Scientist: The starting design is a nanobody against a BPTI/Kunitz inhibitor domain-containing protein from the melanogaster group.

Target: MKVYILIWTILALTADINGLVCNLEPFVQGSCLELTDLYSYVEYKNDCVYWQGCLLNGNHFSKKEECEDMCKQ

Starting binder: QWQLVESGGGLVQAGGSLRLSCTASGFTDEIYGMGWYRQTAGNEREWVAFINHDDRTLYADSVKGRFTISRDNAKNTVYLQMNSLKPEDTAVYYCAAFALTRRRGELEVHVYWGQGTPVTVSS

A model of the two together, with the target as the first chain:
């Protein structure tokens, strides 16, 4: 009985965290030794956009599918 | 042909102020946003500030409270107001434009760079 309530709560928390990541500004971030191929979600396009940058935390994904699974509506 | 024209750099005493400007022209693609970066000899280019198409602004921690990025109503010119300058702010400052382009149906961003404007802050 309590297991399905816990599952719903975990799914809801995960969706909230993912939504925060997807709303972070995609093309800003510091420096790195090597630029890499990245995908970032652009909200007003509802699309994951390819660019070269530094793979950091936030709205930066190494694979398009990861970005789409998390952010694309 | 696209251009990014930077101006406003120079020599200033510590504690002083400078205002950089960058005008974008000739772009055929939509500009998602523009930013400022800086670079010292032998180091990687460091992000400083960014303003997107909706006037949302972000700053590197090292400049928060001292620098302000802004855009005019035409949205083709961005400014960096630099206050309370420190010798550590000495660098070549580069304007960057983030253009959205479409290749085979897929959105990409290409970053365009200005030639840089040197800023020297003397102690």
């Amino acid at each position: 009985m309590k297991v399905y309530i816990l599952i719903w709560t975990i799914l809801a928390l995960t969706a909230d965290i993912n939504g925060l990541v997807c709303n972070l500004e995609p093309f800003v971030q510091g420096s790195c030794l090597e630029l890499t191929d990245l995908y970032s979600y652009v909200e007003y396009k509802n699309d994951c956009v390819y660019w070269q940058g530094c793979l950091l935390n936030g709205n930066h994904f190494s694979k398009k599918e990861e970005c789409e699974d998390m952010c694309k509506q | 042909q696209w251009q990014l024209v930077e101006s406003g750099g120079g020599l200033v005493q510590a504690g002083g102020s400078l205002r950089l400007s960058c005008t974008a022209s000739g772009f055929t693609d939509e500009i998602y946003g523009m930013g400022w970066y800086r670079q010292t000899a032998g180091n990687e280019r460091e992000w400083v500030a960014f303003i997107n198409h909706d006037d949302r602004t972000l700053y590197a921690d090292s400049v928060k409270g001292r620098f302000t990025i802004s855009r005019d109503n035409a949205k083709n010119t961005v400014y960096l107001q630099m206050n309370s300058l420190k010798p550590e702010d000495t660098a070549v400052y580069y304007c960057a434009a983030f253009a959205l382009t479409r290749r085979r149906g897929e959105l990409e961003v290409h970053v365009y760079w200005g030639q840089g404007t040197p800023v020297t802050v003397s102690s």

With each chain numbered sequentially, how does the binder sit?

Colleague: All structures and outcomes here are computed, and none comes from an experiment. The binder's CDR3 pairs backbone to backbone with target Tyr50 and covers target Phe27, Val49 and Trp51. CDR1 meets target Tyr44 and Lys45, while CDR2 gathers around target Glu25.

Scientist: What does changing valine 109 to leucine in CDR3 do?

Colleague: It is predicted to boost binding and becomes the reference, the design later steps build on. Leucine leaves target Val49 but keeps Phe27, Trp51 and the Tyr50 backbone bond. Its longer reach may suit those rings. Binder Tyr37 also gains a hydrogen bond to target Gln29.

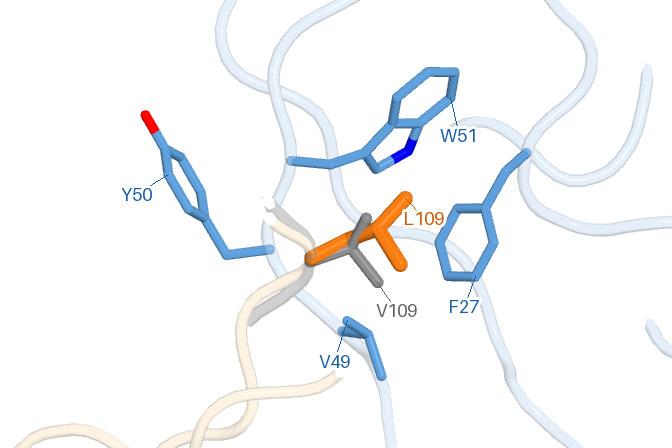
Valine 109 to leucine, old side chain gray and new orange, with target Phe27, Val49, Tyr50 and Trp51 in blue. The close-ups each come from a single predicted structure, whose polar contacts are dashed; the discussion ignores those that don't recur across predictions.

Scientist: And tyrosine 32 to phenylalanine in CDR1, with glutamate 108 to isoleucine in CDR3?

Colleague: Predicted binding is about the same, so the reference stays. Lacking the hydroxyl, position 32 loses target Glu25 but still touches Pro26, Phe27 and Tyr44. Position 108 rests against target Tyr50 either way.

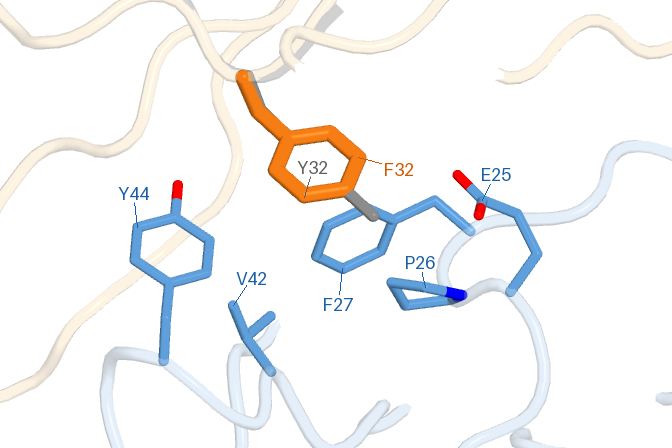
Tyrosine 32 to phenylalanine, with target Glu25, Pro26, Phe27 and Tyr44.

Scientist: What about leucine 100 to aspartate in CDR3?

Colleague: The calculation strongly disfavors it. Leucine lies against target Val49, whereas the variant cannot be placed reliably. A charge is probably costly on this greasy patch.

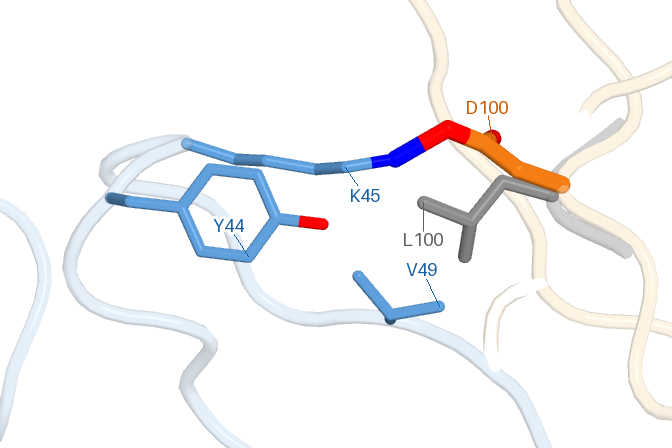
Leucine 100 to aspartate, with target Tyr44, Lys45 and Val49.

Scientist: Suppose a step combines phenylalanine 50 to isoleucine in CDR2 with arginine 102 to glycine, glutamate 106 to tryptophan and glutamate 108 to leucine in CDR3?

Colleague: The modelled interaction gets much weaker. Binder Trp106 settles against target Tyr39, but position 50 shifts from target Glu25 to Gln29, and binder Tyr32 and Leu58 stop packing against Glu25. No single change can be blamed.

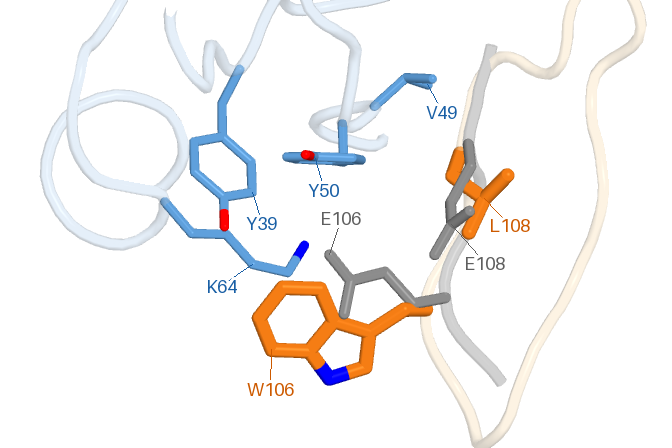
Glutamate 106 to tryptophan and glutamate 108 to leucine, with target Tyr39, Tyr50 and Lys64.

Scientist: How about glutamate 30 to aspartate in CDR1, with glutamate 108 to arginine?

Colleague: Predicted binding is stronger, and both enter the reference. The shorter acid keeps the hydrogen bond to target Tyr44 and the salt bridge to Lys45, and now nestles against that lysine. Position 108 stays on target Tyr50, while binder Phe98 and Leu100 pick up target Phe27. Either change could be responsible.

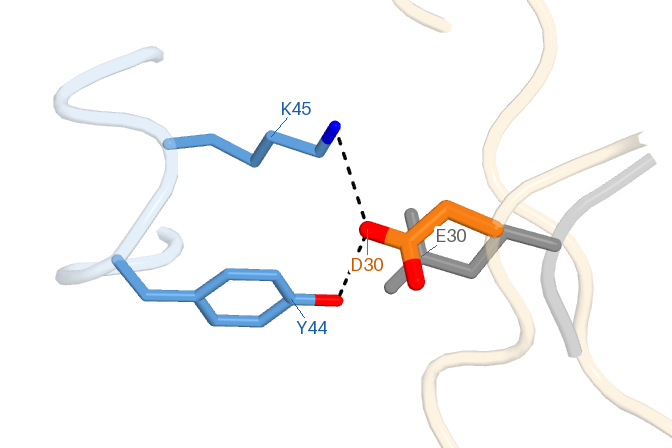
Glutamate 30 to aspartate, with target Tyr44 and Lys45.

Scientist: And leucine 100 to glutamine?

Colleague: That is predicted to diminish binding sharply. Glutamine gains a hydrogen bond to target Tyr44 but gives up Phe27 and Val49. Together with the aspartate result, this suggests the position needs a nonpolar side chain.

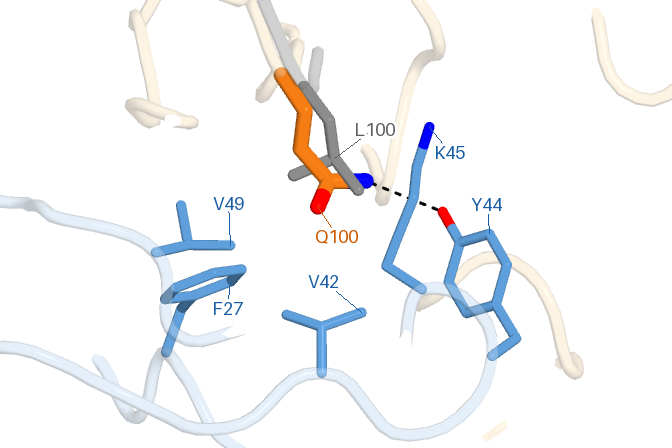
Leucine 100 to glutamine, with target Phe27, Tyr44, Lys45 and Val49.

Scientist: What of asparagine 52 to glutamine and arginine 56 to tyrosine in CDR2, plus arginine 102 to phenylalanine and glutamate 106 to arginine?

Colleague: The set is heavily disfavored by the calculation, and no dependable pose emerges. In the reference, binder Asn52 hydrogen-bonds to target Glu25, and binder Glu106 pairs with target Lys64. Arginine might repel that lysine, though its effect isn't isolated.

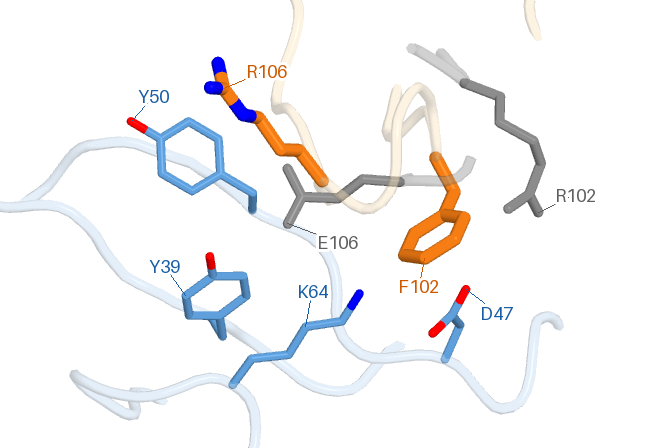
Glutamate 106 to arginine and arginine 102 to phenylalanine, overlaid on the reference pose, with target Tyr39, Asp47 and Lys64.

Scientist: What happens with leucine 58 to tyrosine in CDR2?

Colleague: The modelled interaction holds roughly steady, so the change isn't kept. Tyrosine adds a hydrogen bond to target Glu25, but binder Asn52 loses its packing there, perhaps offsetting it.

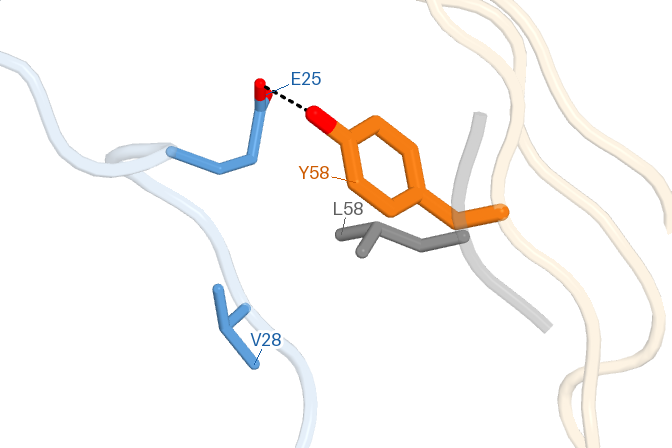
Leucine 58 to tyrosine, with target Glu25 and Val28.

Scientist: And leucine 58 to tyrosine alongside histidine 53 to phenylalanine, also in CDR2?

Colleague: Again predicted binding hardly moves, and the reference stands. The same trade occurs at target Glu25, and either ring at position 53 leans on target Tyr44.

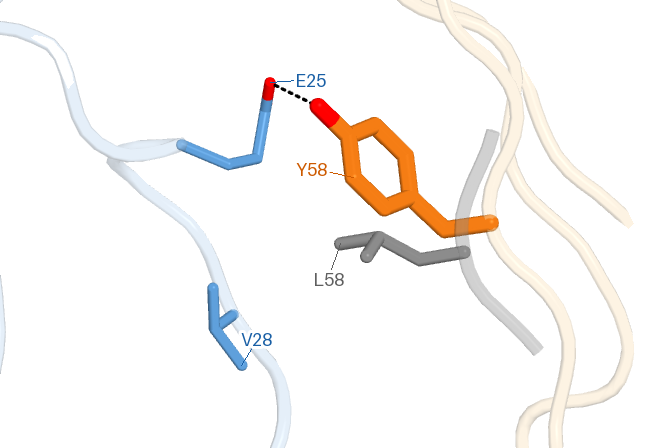
Leucine 58 to tyrosine, beside target Glu25 and Val28.

Scientist: How do aspartate 30 to glutamate and leucine 58 to tyrosine fare with histidine 110 to tyrosine and valine 111 to arginine in CDR3?

Colleague: The calculation favors them, and all four join the reference. Binder Arg111 hydrogen-bonds to the backbone of target Gln52, whereas valine has no lasting contact. In the framework, Tyr37 regains target Gln29, and Trp47 engages target Gly30 and Ser31. Positions 30 and 58 keep their partners, and 110 still has no steady one. Arginine's reach may help, but this step cannot divide the credit.

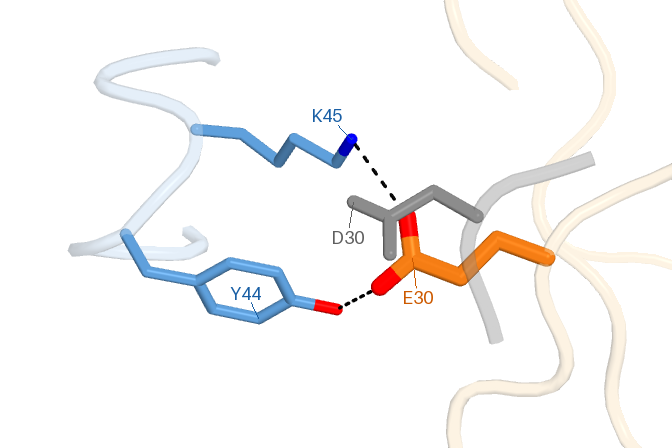
Aspartate 30 to glutamate, with target Tyr44 and Lys45.

Scientist: What about leucine 109 to isoleucine?

Colleague: Predicted binding is weaker. Both isomers touch target Phe27 and Trp51 and bond to the Tyr50 backbone, so the contacts don't explain it. Isoleucine, like valine, branches next to the backbone, which may fit less well here.

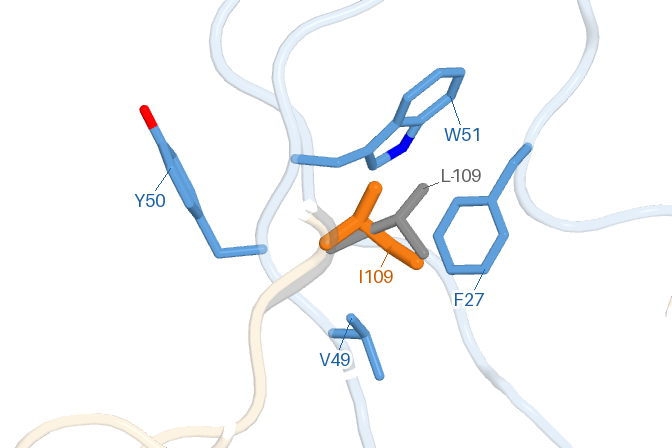
Leucine 109 to isoleucine, with target Phe27, Tyr50 and Trp51.

Scientist: And phenylalanine 98 to arginine in CDR3?

Colleague: It is strongly disfavored by the calculation. The ring sits against target Gln29, while the variant's placement is uncertain. A flexible, charged side chain may be hard to accommodate there.

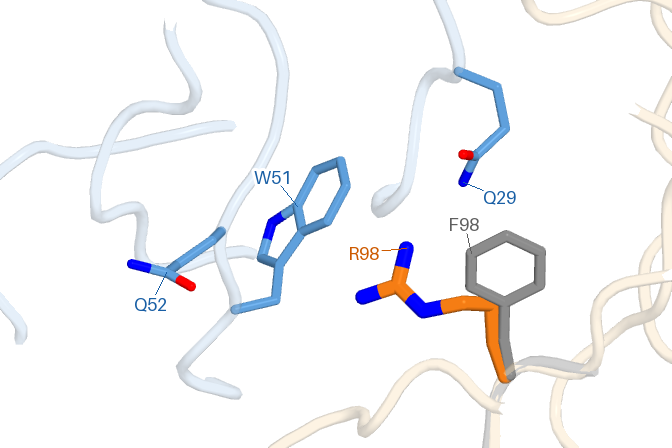
Phenylalanine 98 to arginine, overlaid on the reference pose, with target Gln29, Trp51 and Gln52.

Scientist: Take phenylalanine 50 to arginine, phenylalanine 98 to tryptophan, glutamate 106 to leucine and arginine 108 to leucine together. What follows?

Colleague: Predicted binding is far weaker. Binder Arg50 leaves target Gln29 and forms a salt bridge with Glu25, but the bridge to target Lys64 disappears. Binder Trp98 only grazes Gln29, and binder Tyr32 loses packing against target Glu25 and Pro26. The losses plausibly outweigh the gains.

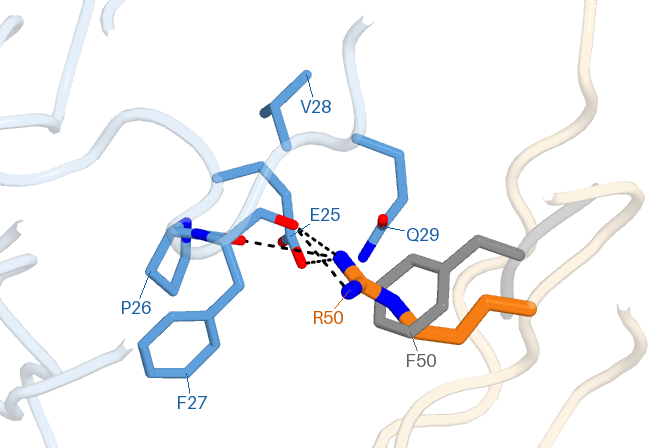
Phenylalanine 50 to arginine, with target Glu25, Phe27 and Gln29.

Scientist: What does glutamate 30 to tyrosine do?

Colleague: The modelled interaction weakens greatly. The salt bridge to target Lys45 and hydrogen bond to Tyr44 both go, leaving only a faint touch on Tyr44. That suggests an acid belongs here.

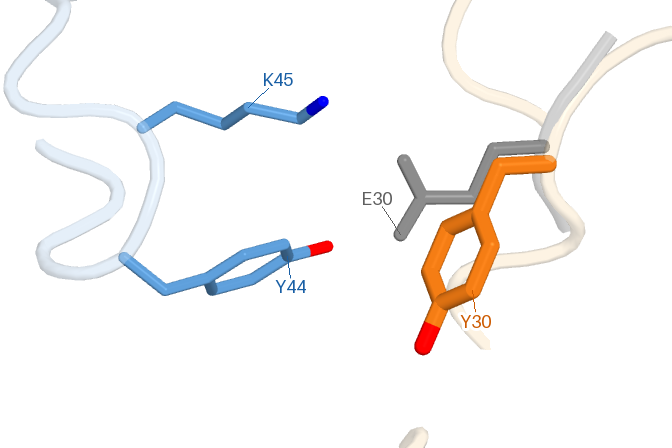
Glutamate 30 to tyrosine, with target Tyr44 and Lys45.

Scientist: And arginine 111 to isoleucine?

Colleague: This is predicted to diminish binding substantially. Isoleucine's side chain cannot donate the hydrogen bond to target Gln52, and binder Trp47 lets go of target Gly30 and Ser31. As a lone change, it supports a role for the arginine.

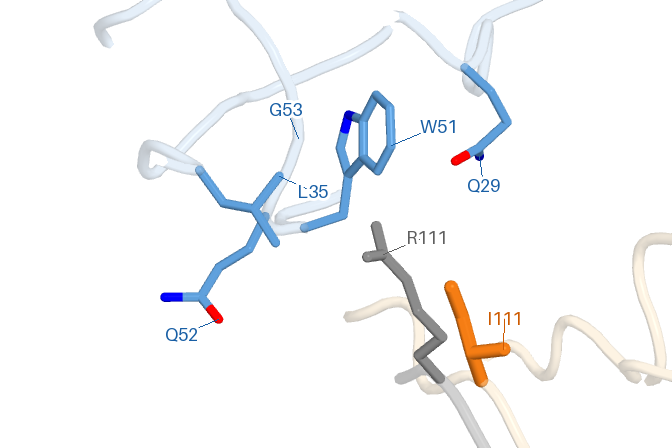
Arginine 111 to isoleucine, with target Gln29, Trp51 and Gln52.

Scientist: What about glutamate 30 to aspartate and glycine 33 to tyrosine in CDR1, with histidine 53 to phenylalanine and phenylalanine 98 to isoleucine?

Colleague: Predicted binding is much weaker. Binder Tyr33 newly reaches target Glu25, Pro26 and Phe27. However, position 98 loses target Gln29, position 30 loses target Tyr44, and binder Trp47 releases target Gly30 and Ser31. The added bulk may shift the binder, but the changes can't be separated.

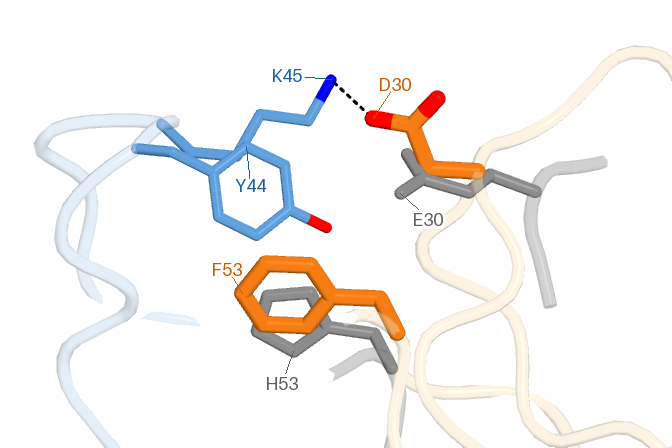
Glutamate 30 to aspartate and histidine 53 to phenylalanine, with target Tyr44 and Lys45.

Scientist: Which design comes out best overall?

Colleague: The current reference, whose predicted binding is far stronger than the start's, with a confidently modelled interface. It carries leucine 58 to tyrosine, glutamate 108 to arginine, valine 109 to leucine, histidine 110 to tyrosine and valine 111 to arginine.

Final binder: QWQLVESGGGLVQAGGSLRLSCTASGFTDEIYGMGWYRQTAGNEREWVAFINHDDRTYYADSVKGRFTISRDNAKNTVYLQMNSLKPEDTAVYYCAAFALTRRRGELRLYRYWGQGTPVTVSS

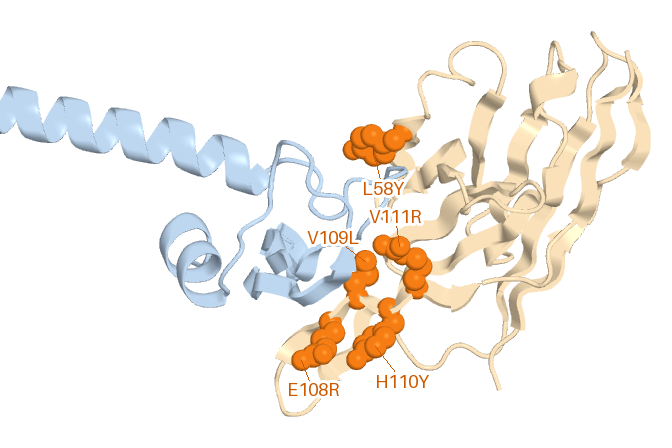
The final complex, target pale blue and binder pale orange, with side chains that differ from the start as orange spheres.

Scientist: So what does this target want from a binder?

Colleague: The predictions favor a CDR3 paired with the target's Tyr50 backbone, with leucine at 100 against target Phe27 and Val49, and leucine at 109 against Phe27 and Trp51. Around that nonpolar core, they favor an acid at 30 for target Lys45, arginine at 111 for the target's Gln52 backbone, and phenylalanine at 98. Keeping binder Phe50 and Glu106 looks prudent, though that evidence comes only from combined changes. Binder positions 53, 58 and 108 appear more tolerant.

They disfavor polar side chains at 100, arginine at 98, branching next to the backbone at 109, and gaining new contacts at the expense of established ones.